# Mutating a minibinder against a pyridoxamine 5'-phosphate oxidase-like protein

The target is a pyridoxamine 5'-phosphate oxidase-like protein from Actinomycetes.

Target sequence: MSVKVDLDQLADALADFAFAYLITVGDDFRAHTVAVDPVLTDGVIGVGTAGRHTRTNLVGHPAVTVIWPPREPGGYSLIVDGTGELAGDEVRVVPSRAVLHRKAAPESPAASSGHLHDCVPIEES

Starting binder: SSELEFYRYDDNGKVVAKLTYDPDDDEFTLQASKDEEETLEEAREAMVEIFDFFRERGIKLPYER

Predicted structure:
């Protein structure tokens, strides 16, 4: 279930959220997701200093997503798609779209597909 | 450090995605697709599932303290 958020209302939407994750994609089409503390300023989201993996991804693949978890179980996530920009090792995201998203109720077979399962943990070295 | 692996399965029981989580760094890695846009879409859906899965079970994400 997705509800569009107009970008000029993004600041108001963010009042209900705190921390987020930045999702980037590499040349190998693997997504790399890291915790960030985003700050919206003049329509641009600053996400702070990026590690090498994120910076490498952004050089070749500037399309990114920022996702805020809901404050309460069963609530909406805030999802912002945009373009990631580097200034040195600092990252900012220029939003292109935003939605409030909640997983659909599992009343249909399609809604139940793609379950995450705990598996055997990788042994600690 | 220790890493956790999560697998998504289709209705036939085939693995369609692998998500690796490093709780020490609070980092996720997903291998799902051969297309940039599709990979971003799968990654955000995986994060939504992670948020619901852990919170419904009382498991706190590291950033929640």
């Amino acid at each position: 279930m997705s509800v569009k958020v107009d970008l000029d209302q993004l600041a108001d939407a963010l009042a209900d959220f705190a921390f987020a994750y930045l999702i980037t994609v590499g040349d190998d089409f693997r997504a790399h997701t890291v915790a960030v503390d985003p700050v919206l300023t003049d329509g641009v989201i600053g996400v702070g200093t990026a590690g090498r993996h994120t910076r490498t991804n952004l050089v070749g693949h500037p399309a990114v997503t920022v996702i805020w978890p809901p404050r309460e179980p069963g609530g909406y996530s805030l999802i912002v798609d945009g373009t990631g920009e580097l200034a040195g090792d600092e990252v900012r995201v220029v939003p292109s779209r935003a939605v409030l998203h909640r997983k659909a109720a599992p009343e249909s077979p399609a809604a139940s597909s793609g379950h995450l399962h705990d598996c055997v943990p990788i042994e600690e070295s | 450090s220790s890493e956790l692996e999560f697998y998504r399965y289709d209705d036939n029981g085939k693995v369609v995605a692998k998500l690796t989580y490093d709780p020490d760094d609070d980092e996720f890695t997903l291998q799902a697709s051969k297309d940039e846009e599709e990979t971003l879409e799968e990654a955000r859906e995986a994060m939504v599932e992670i948020f619901d899965f852990f919170r419904e079970r009382g498991i706190k994400l590291p950033y929640e303290r």

Every structure and binding outcome here is a computational prediction rather than a measurement.

## Step 1: S2A and E45D

With S2A and E45D, the binder performs about like the start in silico. Its loop residue A2 gains contact with target E124, while the shorter D45 in the helix loses a marginal touch on target H101. The start remains the running best.

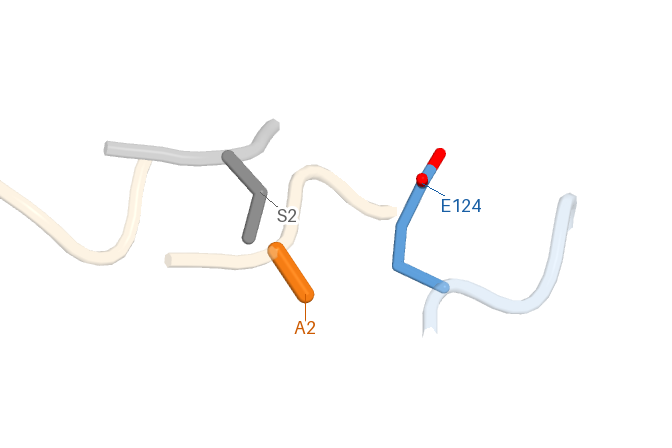
S2A near target E124, with the old binder laid onto the new pose, the old side chain gray, the new one orange and target residues blue. The close-ups each come from a single predicted structure, whose polar contacts are dashed; the text counts only contacts that most of the models share.

## Step 2: R44H, F51I and L61F

Together, R44H, F51I and L61F underperform by a wide margin. The binder cannot be placed reliably, so its new contacts are unknown. Helix residue F51 had covered target Y21, I67, P69 and P70, and losing that ring is a plausible cause. However, R44 had also met target I79, and L61 had grazed target Y21.

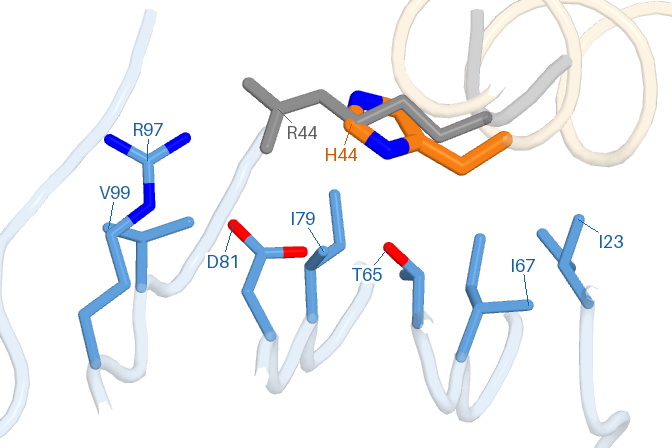
R44H among target I79, D81 and R97.

## Step 3: S1F, F6M and E27Q

S1F, F6M and E27Q make little difference and are dropped. On the binder's strands, M6 settles against target L116, and Q27 hydrogen bonds to target H32 but leaves V34. The N-terminal F1 finds no steady partner.

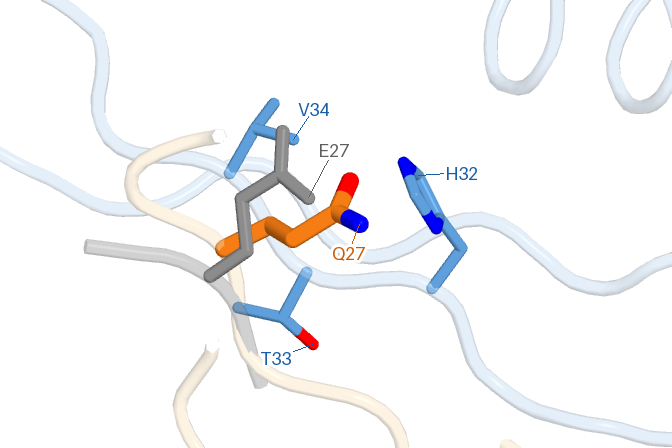
E27Q beside target H32, T33 and V34.

## Step 4: Y7F and M47T

The Y7F and M47T variant underperforms the running best. M47 reaches from the binder's helix to target Y21, T33 and I67, whereas threonine keeps only I67, probably because it is too short. Binder position 7 merely skims the target with either ring.

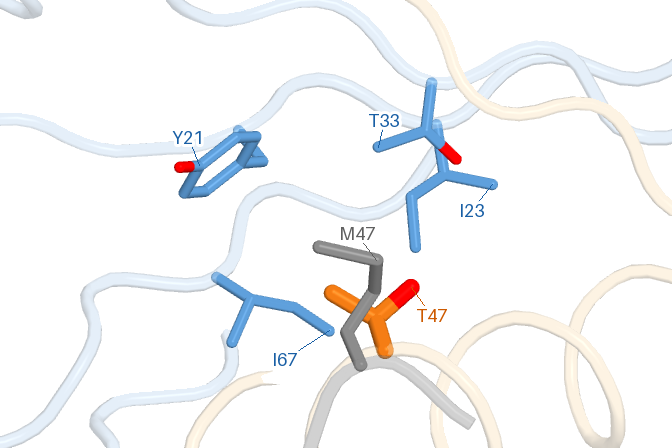
M47T facing target Y21, I23, T33 and I67.

## Step 5: L30P and F51Y

Combining L30P with F51Y underperforms in silico, leaving the pose uncertain. Binder strand residue L30 had a backbone hydrogen bond with target A31, and proline, which lacks an amide hydrogen, suits such pairing poorly. F51Y adds a hydroxyl at a largely nonpolar patch, so either mutation could be responsible.

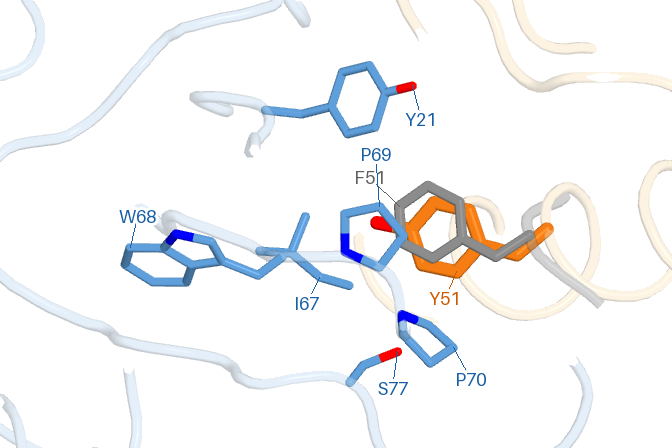
F51Y with target Y21, I67, P69 and P70.

## Step 6: D35L and L40P

D35L with L40P underperforms severely, and no dependable pose emerges. Binder L40 had rested against target I23, V25, A63 and V64, while loop residue D35 only brushed target F29. Proline likely both removes hydrophobic packing and distorts the helix, though its effect is not isolated.

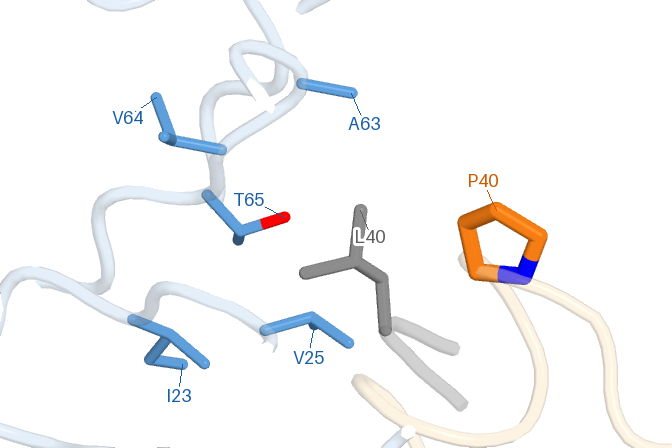
L40P near target I23, V25, A63 and V64.

## Step 7: S2N and M47T

Pairing S2N with M47T underperforms. Binder position 2 has no stable target contact before or after, and T47 again holds target I67 while losing Y21 and T33. The repeat points toward position 47.

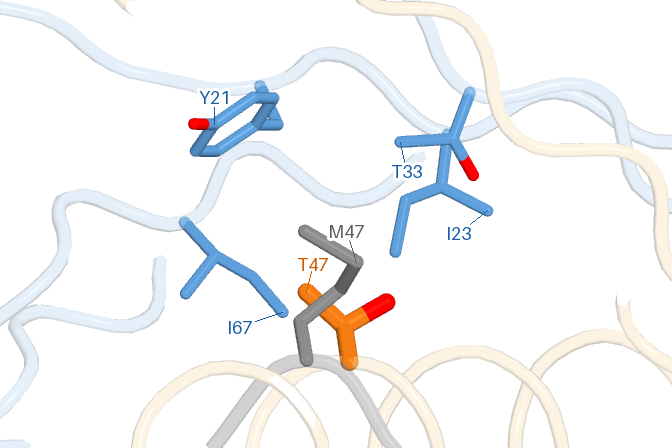
M47T beside target Y21, I23, T33 and I67.

## Step 8: M47T and F53Y

The running best outperforms the M47T and F53Y variant. This time the placement is too uncertain to read contacts. Binder F53 had only grazed target L116, so the missing methionine is the likelier cause, although the tyrosine may contribute.

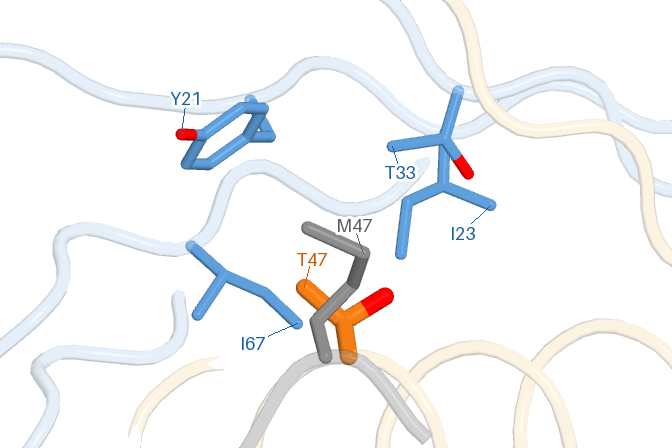
M47T with target Y21, I23, T33 and I67.

## Step 9: E45T and M47I

E45T plus M47I underperforms in silico. Binder I47 contacts target I23 and T33 but gives up Y21 and I67, and T45 loses a faint contact with target H101. Hydrophobicity alone seems insufficient at 47, where a β-branched side chain lacks methionine's reach.

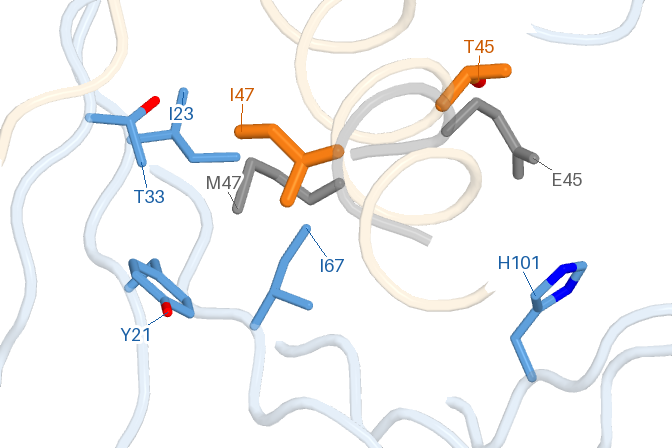
M47I and E45T with target Y21, I23, T33, I67 and H101.

## Step 10: D26N, M47F and E64S

The design carrying D26N, M47F and E64S underperforms. Binder F47 keeps methionine's partners and adds target I23, so lost contacts there cannot explain the result. The rigid ring may fit less comfortably, or the cost may lie elsewhere: S64 lets go of target F19, and N26 no longer brushes target Y21.

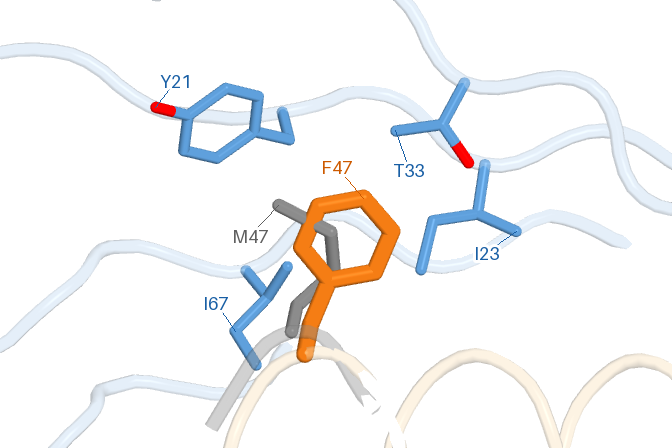
M47F among target Y21, I23, T33 and I67.

## Step 11: E49V and Y63W

E49V and Y63W come out about level with the running best and are not kept. Valine removes the helix's salt bridge to target K103 and its contact with L116. In the binder's tail, W63 extends from target F19 to A35 and D37. These effects may cancel, or both may be small.

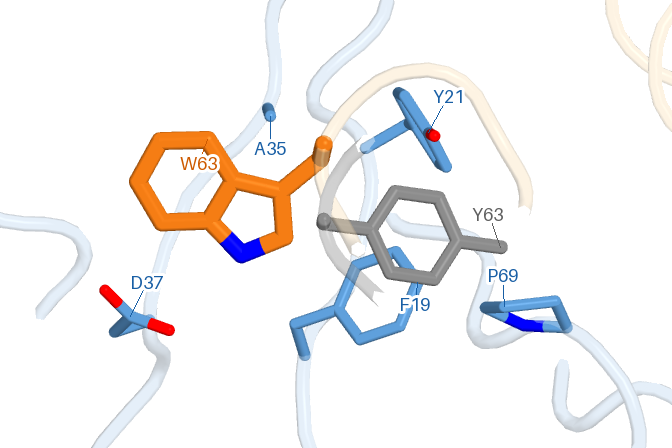
Y63W near target F19, A35 and D37.

## Step 12: F28L, E36L and Y63M

Performance is essentially unchanged by F28L, E36L and Y63M, so the start stays. Binder L28 loses target Y21 but preserves the backbone hydrogen bond with T33. L36 gives up target V25 and the hydrogen bond to H61, while M63 shifts from target F19 to Y21, T33, V34 and A35, possibly compensating.

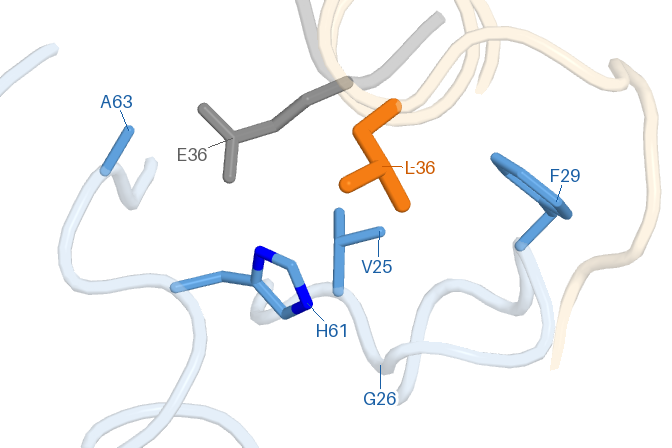
E36L beside target V25, F29 and H61.

## Step 13: V48A and Y63S

V48A and Y63S roughly tie with the running best and are set aside. Binder A48 retains only a light touch on target H101, and S63 still meets target F19. Neither position appears to need its original bulk.

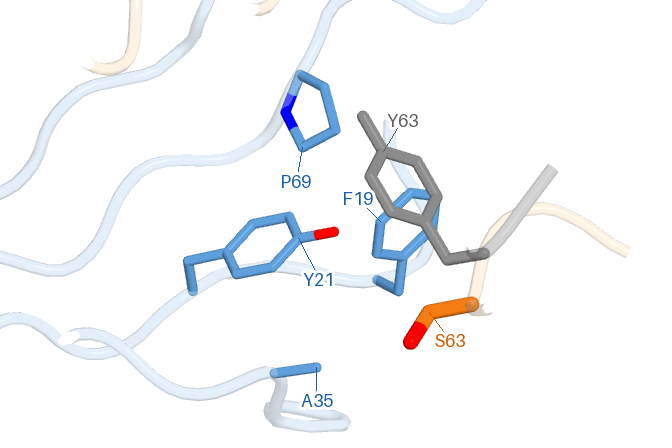
Y63S with target F19, Y21, A35 and P69.

## Step 14: T29E and A43S

T29E with A43S outperforms the start in silico and becomes the running best. Binder strand residue T29 hardly reached the target, but E29 forms a salt bridge with target R30 and a hydrogen bond with H32. In the helix, S43 lies against target I23 as alanine did. The longer, acidic side chain at 29 is the more visible explanation, but the mutations are not tested separately.

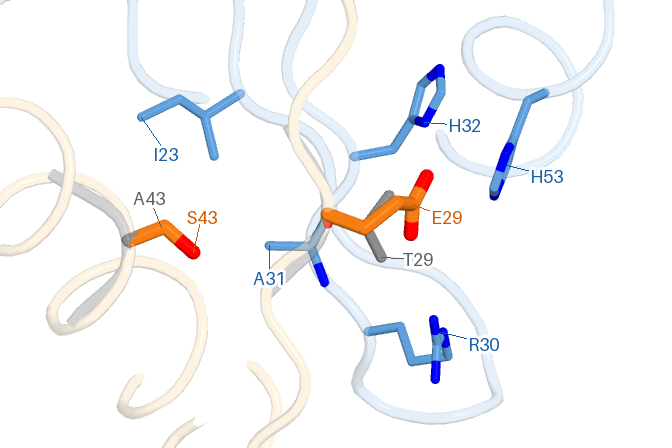
T29E and A43S with target I23, R30, H32 and H53.

## Step 15: T39W and Y63W

Adding T39W and Y63W underperforms the new running best heavily, with no trustworthy pose. Binder T39 had nestled against target V25 and A31 and hydrogen bonded to the backbone of target F29. Because Y63W is tolerated in step 11, crowding at 39 is the likelier problem.

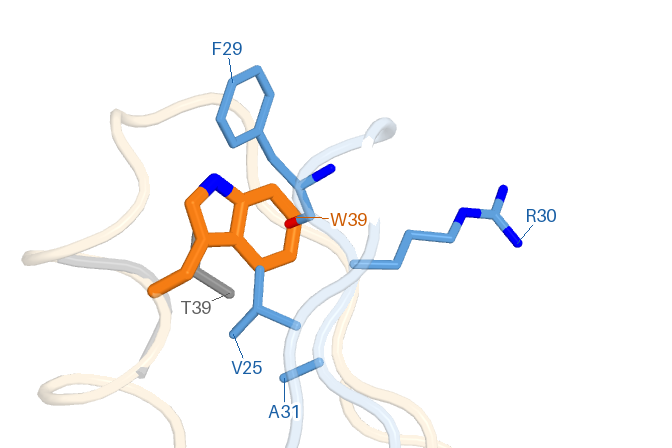
T39W among target V25, F29, R30 and A31.

## Step 16: R8N and F51V

R8N and F51V underperform by a large margin. Binder N8 loses arginine's hydrogen bonds to target H115 and the G114 backbone. V51 retains target P69 but loses Y21, I67 and P70. Both losses could matter, and the latter fits the suspected need for phenylalanine's broad, nonpolar ring.

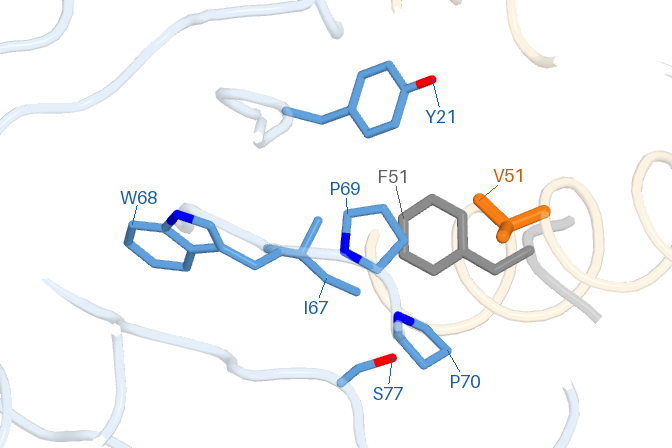
F51V facing target Y21, I67, P69 and P70.

## Step 17: E27Q and R55F

In silico, E27Q with R55F underperforms. Binder Q27 hydrogen bonds to target H32, as in the neutral step 3. F55 lies along target P70, E72 and P73 but cannot donate arginine's hydrogen bond to the P70 backbone, suggesting that extra packing does not replace this bond.

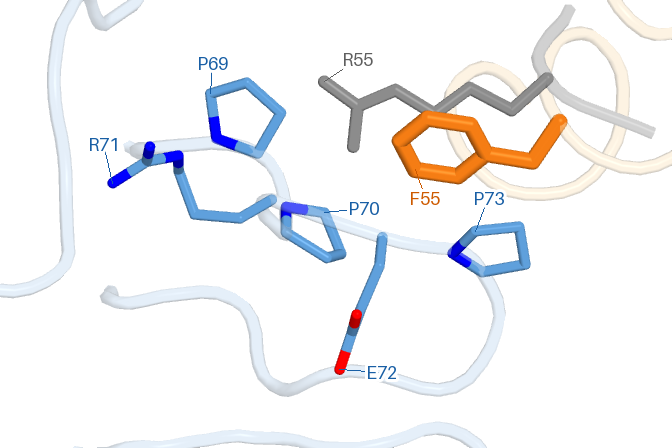
R55F beside target P70, E72 and P73.

## Step 18: L4F, Q31E and S33N

L4F, Q31E and S33N outperform the running best, and all are carried forward. Binder E31 turns a hydrogen bond with target R30 into a salt bridge, F4 reaches target P121, and N33 has no steady partner. Charge pairing and added packing may both help.

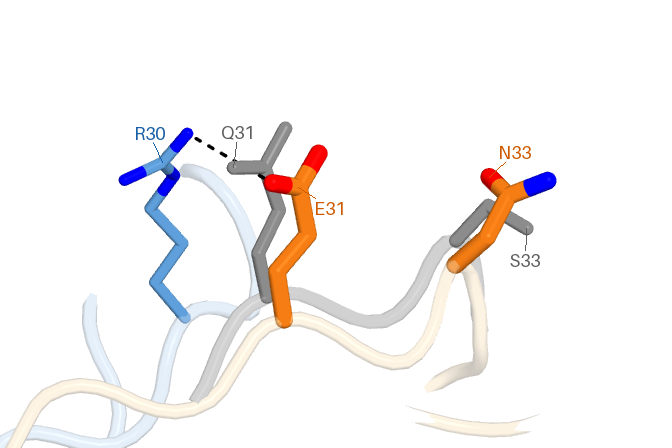
Q31E and S33N with target R30.

## Step 19: L61M and Y63S

With L61M and Y63S, the design outperforms the running best and replaces it. In the binder's tail, M61 keeps target F19 and trades P69 for Y21, while S63 keeps target F19 but releases A35 and D37. Binder R55 also gains packing against target P70 and E72. The tail may settle better, though neither mutation can be credited alone.

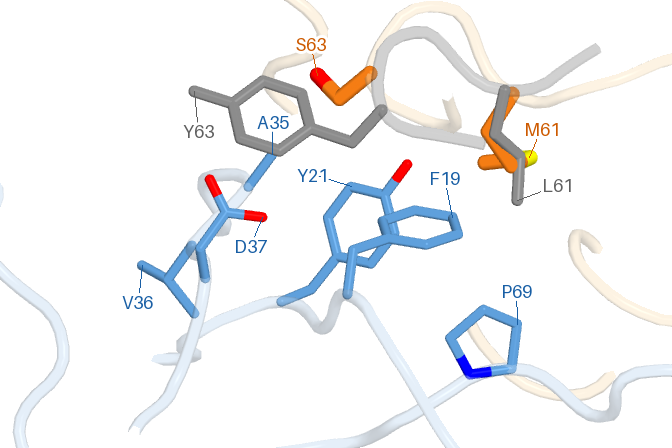
L61M and Y63S near target F19, Y21, A35, D37 and P69.

## The resulting design

The overall best carries L4F, T29E, Q31E, S33N, A43S, L61M and Y63S. It far outperforms the start in silico, and its interface is predicted with confidence.

Final binder: SSEFEFYRYDDNGKVVAKLTYDPDDDEFELEANKDEEETLEESREAMVEIFDFFRERGIKMPSER

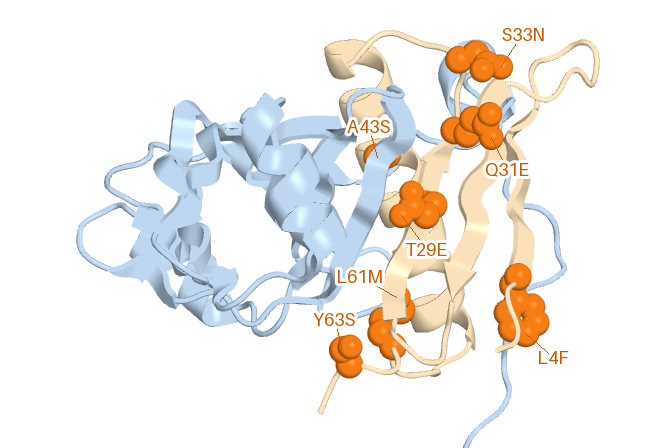
The whole final complex, with the target pale blue, the binder pale orange and side chains that differ from the start as orange spheres.

## What this target wants

The predictions favor a binder helix with a hydrophobic face: L40 against target I23 and V25, a long, flexible M47 across target Y21, T33 and I67, and F51 over the patch around target P69. A small T39 and a hydrogen-bonding R55 flank that face.

They also favor a strand whose backbone at binder positions 28 and 30 pairs with target T33 and A31, with glutamates alongside. In the final model, binder E29 hydrogen bonds to target H32 and H53, and E31 holds the salt bridge to target R30. In the tail, M61 meets target F19 and Y21, while position 63 accepts varied side chains.

The predictions disfavor variants with proline at binder position 30 or 40, tryptophan at 39, or the tested replacements for M47, F51 and R55. Since every step combines mutations, these position-level preferences remain inferences.